Student: The target is a VOC domain-containing protein from Microbacteriaceae: MITGIHTIVYSDDPEATRAYFRDVIGWEFIETSPGWLIFATGPSEGGVHPRTWPGQETPYEQRHELSFFCDDLDATLAELRANGAVIDEEVWQREYGRGLSIPVPGIGRVMLYEPSYEPAWEGAARR

The starting nanobody, numbered sequentially like the target, is: DVQLVESGGGLVQAGGSLRVSCAASGRSIDRFDMGWFRQAPGKEREFVAAINRDDGSTYYADSVKGRFTISRDSAKNTVYLQMNSLKPEDTAVYYCAASLGGSFLSIVDPSEYDYWGQGTQVTVSS

Computed backbone of the complex, before any changes:
């Protein structure tokens, strides 16, 4: 039985990225060999989008996309700032939630959002 | 916050070319996915082209691919739409738009775009 997703990010500065995950985000981790960390990122969601929407000819090149989510964006941003994060964009609002793009050392910008819907693992567990 | 102003619209004969421009102020266009949309009288606004802020990848509607080219000039803080082989059905008001990001909806959806220009009229005569 498949029980979860194992994801890899490729970084221009892996040690800076690991430090960000550990110290700024605050994820717990295990160390499988010296300097190799596997982070406990919590429960996850997966979605499937077409590579072309109606009216779109040129397909998206990417097959995967990483984003972070949280249950309280304002509180999360305050914690990230307190831990040294750069928060340099305004929060956008959509029907599915609110969020922003944040810079993460070594991997560029990642979307962080607070969904307006119940997370999939909570909704599925109740049904 | 960013302000967008389109220019370069006008009257052109079928088969001709025209370049419309979108000058941005307030913030760098490099912080946004940038798009062009168009709206003909009595029709809904439709996607034309977009350029991704991170890698510069470009995307086009099937009706314009091969004829239109989106580009940006970060030094001038300006996005362009080069329109070649124009047809009467390309007649529309052309809008420039900027998106802060929203991974769940498509680049062709106007609701994904946070800032809009006022539009520039392009008219293609037969």
């Amino acid at each position: 039985m498949i029980t979860g997703i194992h994801t890899i990010v490729y970084s221009d500065d892996p040690e800076a990225t690991r430090a960000y995950f550990r110290d700024v985000i605050g994820w717990e981790f295990i160390e499988t060999s010296p300097g190799w960390l596997i982070f406990a990122t919590g429960p996850s969601e997966g979605g499937v989008h077409p590579r072309t929407w109606p009216g779109q000819e040129t397909p998206y090149e990417q097959r995967h996309e990483l984003s972070f989510f949280c249950d309280d964006l304002d509180a999360t941003l305050a914690e990230l700032r307190a831990n040294g994060a750069v928060i340099d964009e305004e929060v956008w609002q959509r029907e599915y939630g609110r969020g922003l793009s944040i810079p993460v050392p070594g991997i560029g910008r990642v979307m962080l959002y607070e969904p307006s819907y119940e997370p999939a693992w909570e909704g599925a567990a109740r049904r | 916050d960013v302000q967008l102003v389109e220019s370069g619209g006008g009257l052109v004969q079928a088969g001709g070319s025209l370049r419309v421009s979108c000058a941005a102020s307030g913030r760098s266009i490099d912080r946004f996915d940038m798009g062009w949309f168009r709206q003909a009288p009595g029709k809904e606004r439709e996607f034309v082209a977009a350029i991704n802020r991170d890698d510069g990848s470009t995307y086009y509607a099937d009706s314009v691919k091969g004829r239109f080219t989106i580009s940006r000039d970060s030094a001038k803080n300006t996005v362009y739409l080069q329109m070649n082989s124009l047809k009467p059905e390309d007649t529309a008001v052309y809008y420039c738009a900027a998106s802060l990001g929203g991974s769940f909806l498509s680049i062709v959806d106007p609701s994904e775009y946070d800032y809009w220009g006022q539009g520039t009229q392009v008219t293609v005569s037969s």

Tutor: All structures and binding effects here are computed, not measured.

Student: Does F104->H/D114->N in the nanobody weaken binding?

Tutor: Yes, predicted binding falls sharply. In the parent sequence, CDR3 residue F104 lies against the target's Y96 and Y113, while D114 forms a salt bridge with target R94. The mutant cannot be placed reliably. A smaller, more polar ring or the missing charge could be responsible.

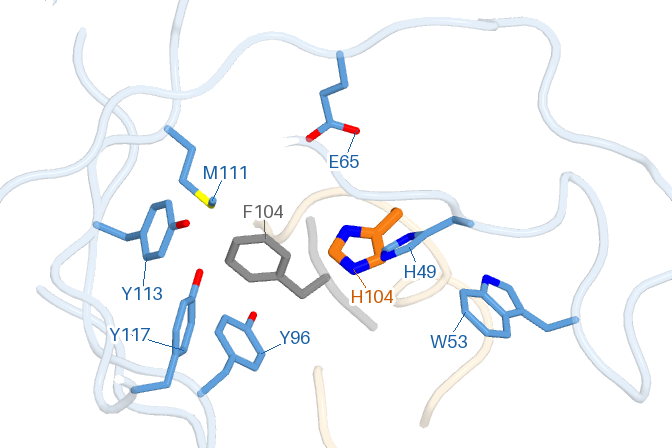
F104->H overlaid on the parent pose near target H49, Y96 and Y113, with the old side chain gray, the new one orange and target residues blue. Each close-up shows one of several predicted models, with close polar atoms joined by dashes; the text follows the consensus of the predictions, so the two can differ.

Student: Is Y113->Q worth synthesizing if my goal is tighter binding?

Tutor: Yes, it is predicted to bind better, and it becomes the parent sequence. This CDR3 tyrosine only grazes target R94, and glutamine has no steady partner. However, the binder shifts, gaining salt bridges from its R27 and D54 to target E90 and R109 respectively, while its R31 loses one to target E89. The benefit seems indirect.

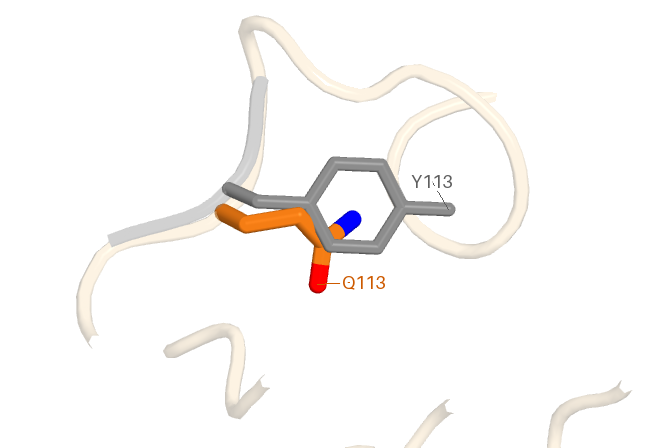
Y113->Q, with no target residue close enough to draw.

Student: Is binding worse or better with G102->P/E112->M?

Tutor: Much worse, by prediction, with no dependable binding arrangement. In CDR3, E112 forms a salt bridge with target R94 and a hydrogen bond with target Y96, while G102 sits lightly against the target. Methionine removes the charge and proline restricts the backbone, so either could disrupt the loop.

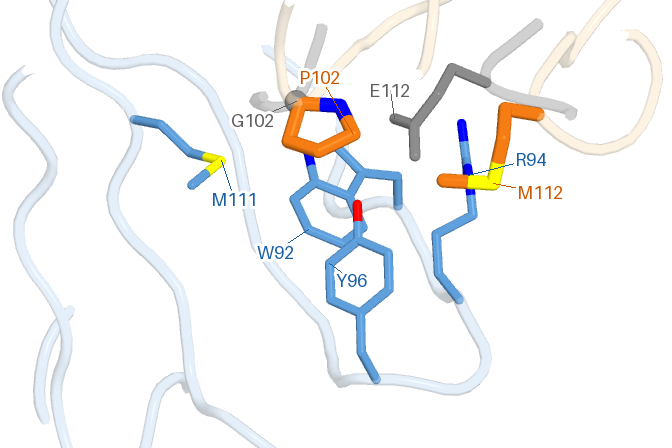
G102->P/E112->M beside target W92, R94, Y96 and M111.

Student: Does R31->Y/D54->E weaken binding?

Tutor: Yes, a large loss is predicted. R31 in CDR1 pairs with target D88, and D54 in CDR2 with target R109. Tyrosine gives up the positive charge, while glutamate keeps the negative one but reaches farther. The mutant's position is uncertain, and neither mutation can be singled out.

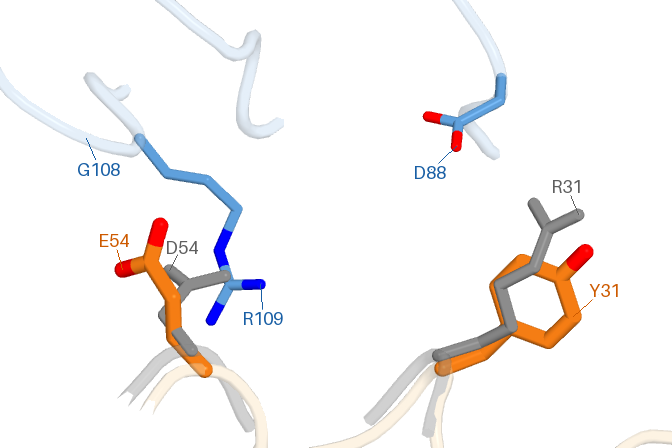
R31->Y/D54->E near target D88 and R109.

Student: Would G101->R/F104->Y be worth making for tighter binding?

Tutor: No, it is expected to bind worse. Binder position 101 trades a backbone hydrogen bond with target R94 for contact with target W92 and a hydrogen bond to Y96. Tyrosine at 104 still meets target Y60, but loses the contacts phenylalanine now has with target H49 and E65. The gains apparently fail to cover the losses.

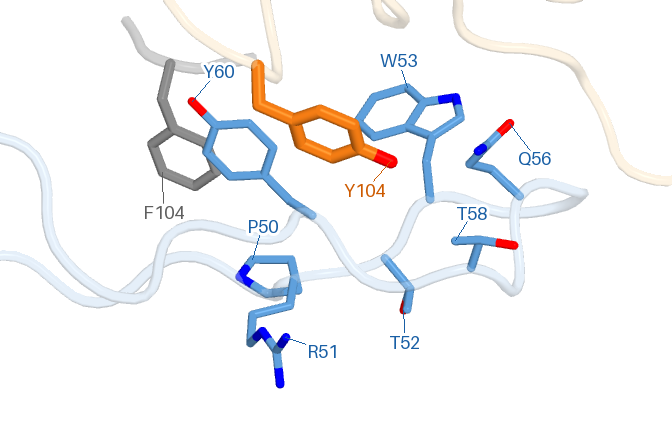
F104->Y among target W53, Q56 and Y60.

Student: Is binding worse or better with L100->I/F104->L?

Tutor: Far worse in the prediction, which yields no trustworthy complex. In the parent CDR3, L100 rests on target E90 and W92, and F104 on target H49, Y60 and E65. Both replacements remain hydrophobic, which suggests that shape matters too.

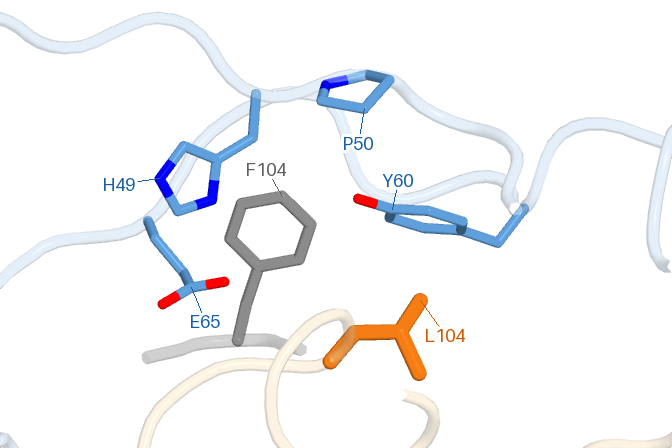
F104->L beside target H49, Y60 and E65.

Student: Does R53->K/Y115->W weaken binding?

Tutor: No, predicted binding looks unaffected, and the parent sequence stays. R53 in CDR2 forms a salt bridge with target E89, which lysine only brushes, and tryptophan at 115 loses a faint contact with target E90. The binder's R31 and D54 also lose salt bridges. Less repulsion between position 53 and target R109 might compensate, but the contacts don't fully explain the tie.

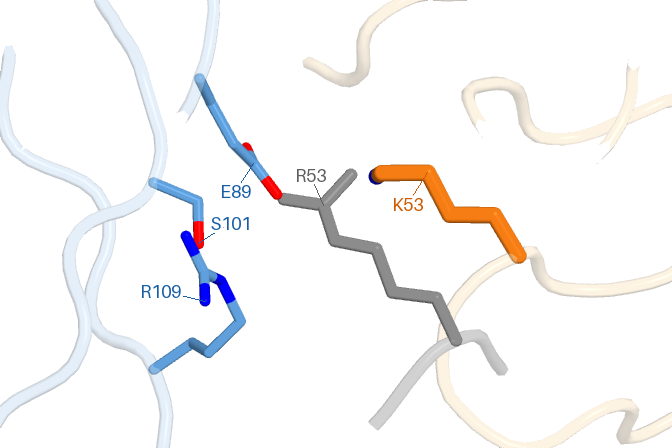
R53->K near target E89, S101 and R109.

Student: Is L100->I alone worth synthesizing for tighter binding?

Tutor: No, it is predicted to bind far worse, with no reliable placement. Isoleucine branches closer to the backbone than leucine, which may spoil the fit against target E90 and W92. This mutation could account for the earlier L100->I/F104->L result, leaving the effect of F104->L unknown.

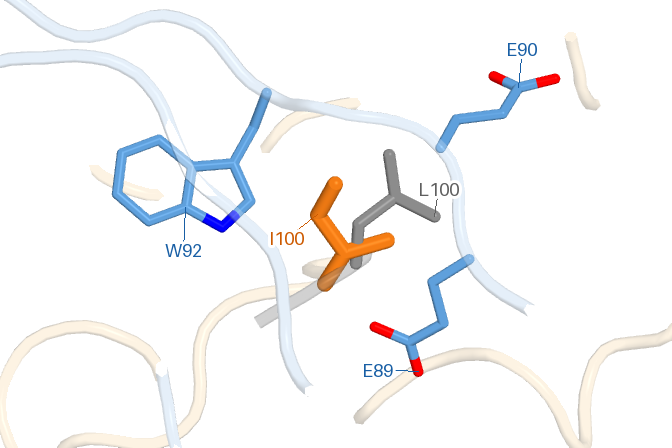
L100->I beside target E89, E90 and W92.

Student: Is binding worse or better with F104->W/E112->I?

Tutor: Computed binding is much worse, and the mutant finds no convincing position. Isoleucine cannot reproduce the salt bridge from binder E112 to target R94, and tryptophan may be too large for the space by target H49, Y60 and E65.

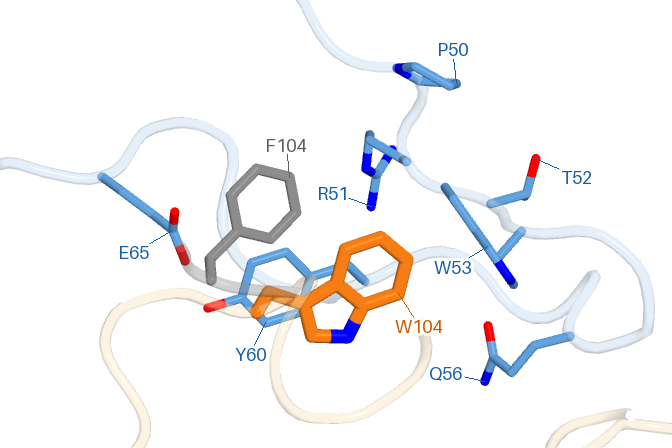
F104->W near target W53, Y60 and E65.

Student: Does R27->K/V108->F weaken binding?

Tutor: No, it strengthens predicted binding, and both mutations enter the parent sequence. Lysine in CDR1 preserves the salt bridge to target E90. In CDR3, valine touches only target W53, whereas phenylalanine also reaches target Y60 and adds a backbone hydrogen bond with W53. Fuller aromatic packing is a plausible cause, though neither mutation is tested alone.

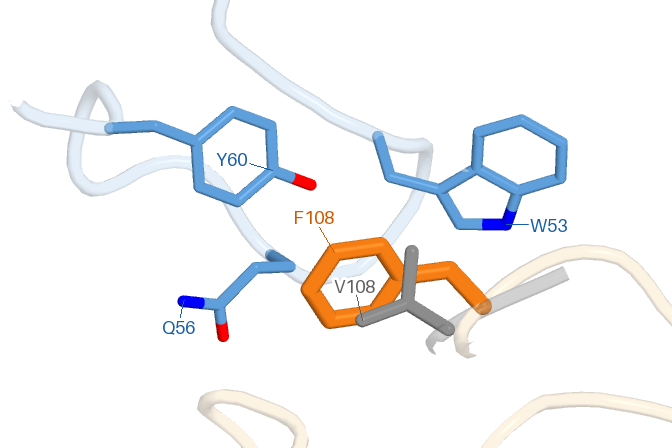
V108->F with target W53, Q56 and Y60.

Student: If I want tighter binding, should I make S99->E/D109->F?

Tutor: No, it is expected to bind worse. Before and after, binder position 99 skims target R94 and position 109 leans on target W53, so the new glutamate gains no salt bridge. Elsewhere, the backbone hydrogen bond of binder G101 moves from target R94 to W92, and binder L105 loses target H49. That rearrangement may be the cost.

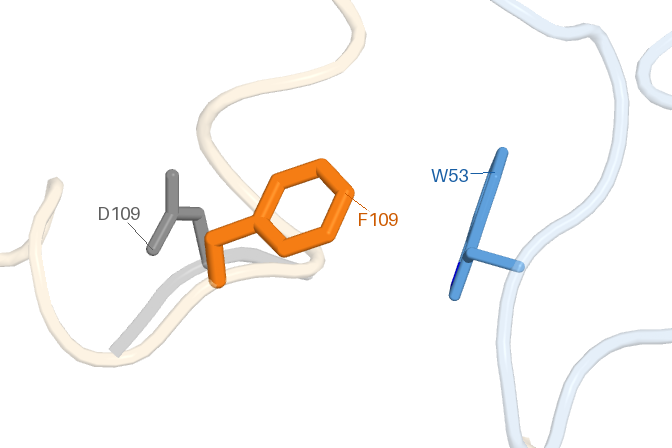
D109->F beside target W53.

Student: Is binding worse or better with F104->Y/F108->E?

Tutor: Far worse, as modelled, with no well-defined complex. Glutamate puts a charge where binder F108 meets the rings of target W53 and Y60, which is probably unfavorable. Tyrosine adds a hydroxyl to a ring lying against target Y60 and Q62, and may contribute too.

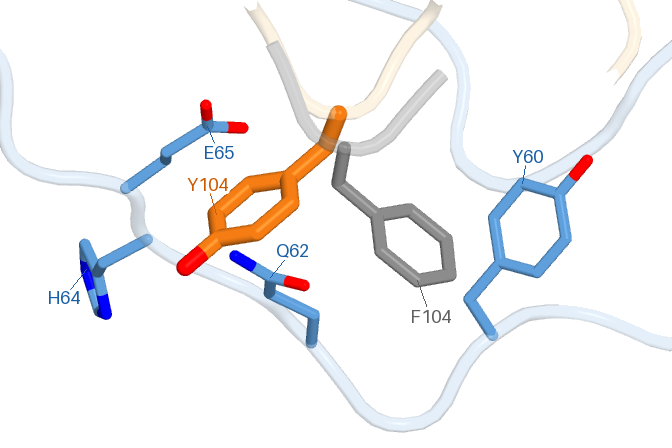
F104->Y overlaid on the parent pose near target Y60, Q62 and E65.

Student: Does L105->W/I107->L weaken binding?

Tutor: No, binding is predicted to strengthen, and this mutant becomes the parent sequence. Leucine at CDR3 position 105 touches target H49 and Y60. Tryptophan keeps both, extends to target R51, T52 and W53, and hydrogen-bonds with H49. Its broad ring and NH group seem well suited to this partly polar loop. Position 107 has no lasting contact either way, though an indirect contribution is possible.

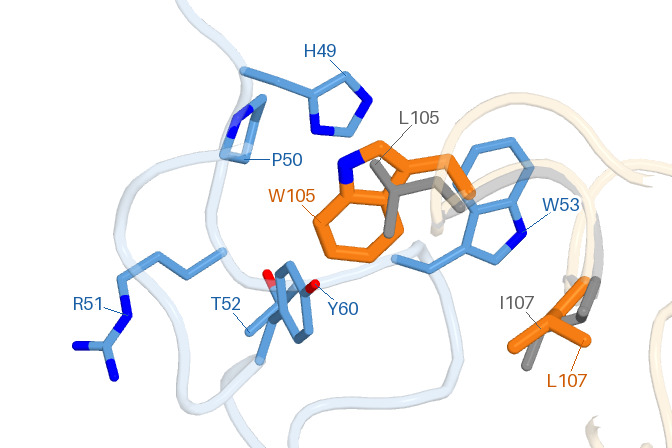
L105->W/I107->L by target H49, R51, T52, W53 and Y60.

Student: Is G101->Y worth synthesizing for a tighter binder?

Tutor: No, predicted binding is far worse. Tyrosine reaches target W92, Y96 and M111, but glycine's backbone hydrogen bond with target R94 disappears. So do the salt bridge from binder R53 to target E89 and the hydrogen bond from binder W105 to target H49. Accommodating the ring seems to disturb interactions across the site.

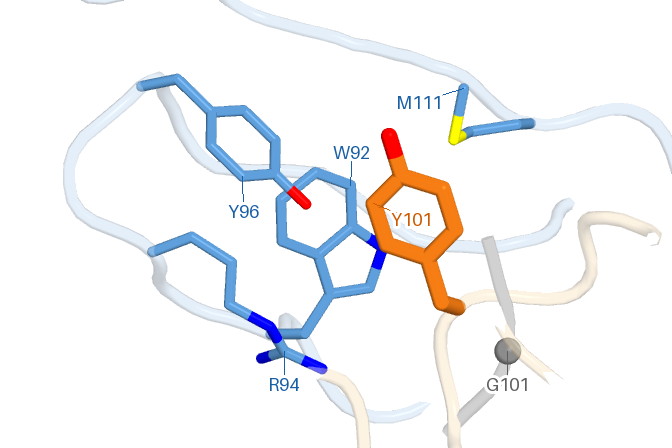
G101->Y among target W92, R94, Y96 and M111.

Student: Is binding worse or better with G102->D?

Tutor: Much worse, according to the prediction. Glycine makes only glancing contacts, while aspartate hydrogen-bonds with the target's S101 and M111 backbone. Yet binder R53 loses its bridge to target E89, binder G101 its bond to target R94, and binder W105 its contact with target Y60. There may be too little room for a side chain.

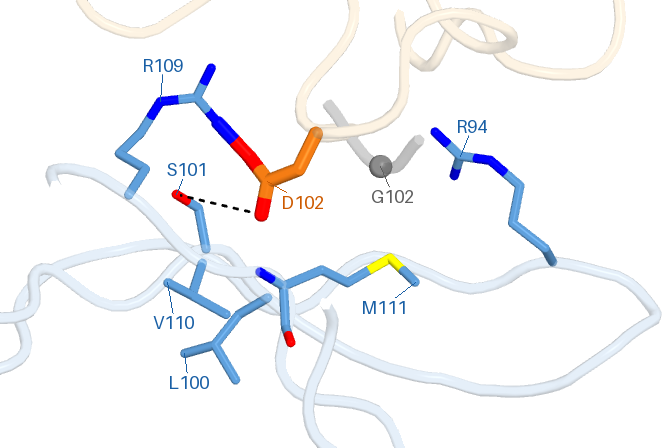
G102->D near target R94, S101 and M111.

Student: Does L100->Q/G102->A weaken binding?

Tutor: Yes, it is predicted to. Glutamine swaps leucine's packing against target E90 and W92 for a hydrogen bond to the E90 backbone, and alanine settles against target M111. Binder G101 and W105 lose their hydrogen bonds. Lost hydrophobic contact, crowding at 102, or both could explain it.

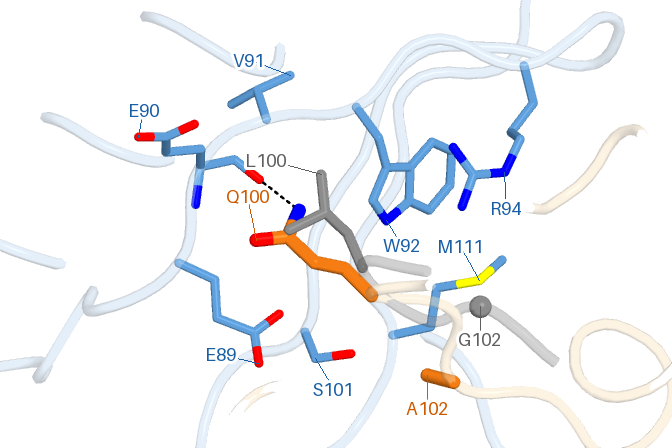
L100->Q/G102->A beside target E90, W92 and M111.

Student: Would G102->E be worth making to tighten binding?

Tutor: No, it is expected to bind far worse. Glutamate contacts target S101, R109 and M111, but forms no salt bridge with that arginine. As with aspartate, the binder's R53 and G101 lose their links to target E89 and R94, again suggesting that a side chain here displaces better interactions.

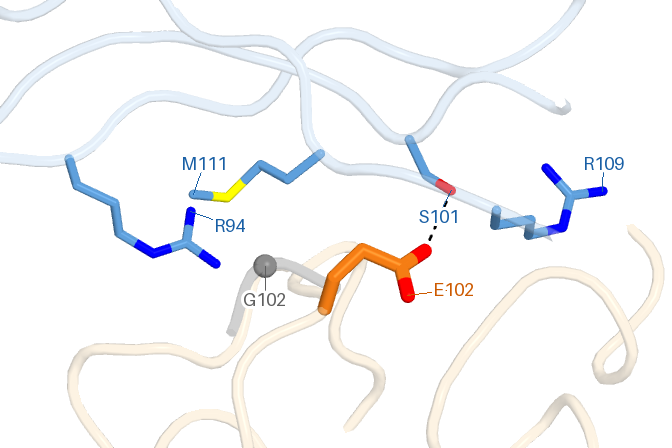
G102->E near target S101, R109 and M111.

Student: Is binding worse or better with D54->S?

Tutor: Worse, by prediction. Binder D54 lies against target R109 and forms a salt bridge, whereas neutral serine hardly reaches it. As a single mutation, this supports a useful role for that charge pair.

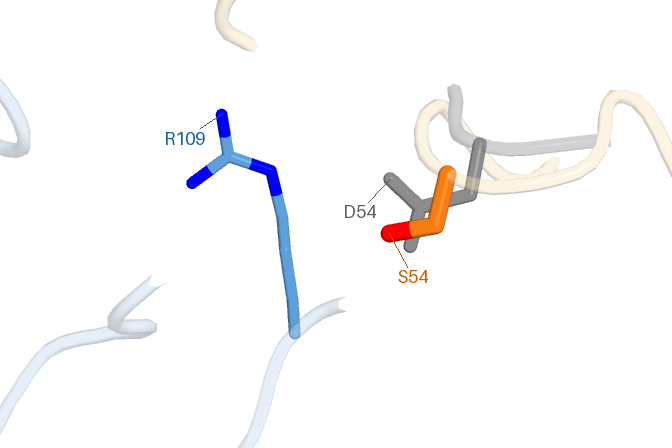
D54->S beside target R109.

Student: Which design comes out best overall?

Tutor: The one carrying R27->K/L105->W/I107->L/V108->F/Y113->Q, which has a confidently modelled interface and is predicted to bind far better than the start: DVQLVESGGGLVQAGGSLRVSCAASGKSIDRFDMGWFRQAPGKEREFVAAINRDDGSTYYADSVKGRFTISRDSAKNTVYLQMNSLKPEDTAVYYCAASLGGSFWSLFDPSEQDYWGQGTQVTVSS

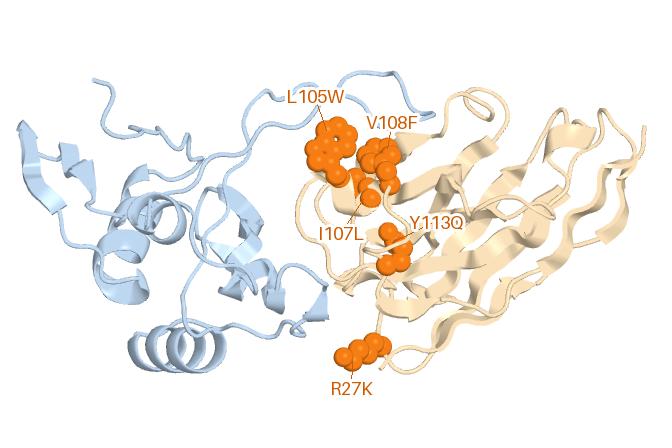
The final complex, with the target pale blue, the binder pale orange and side chains that differ from the start as orange spheres.

Student: What does this target want from a binder?

Tutor: The predictions favor an aromatic CDR3 patch, F104, W105 and F108, against the target loop bearing H49, W53 and Y60. They also favor leucine at binder position 100 against target W92, followed by glycines at 101 and 102. At binder position 113, glutamine does better than tyrosine despite making no steady contact.

Around that core, they favor complementary charges. The binder's K27, R31 and R53 meet target E90, D88 and E89 respectively, its D54 meets target R109, and its E112 and D114 meet target R94. Lysine appears tolerable at 53.

They argue against isoleucine at 100, bulk at 101, acidic side chains at 102 and removing the charge at 54. Every mutant replacing F104 or E112 also fares worse, though always alongside another mutation. Added contacts tend not to help predicted binding when they cost the backbone hydrogen bond between binder G101 and target R94.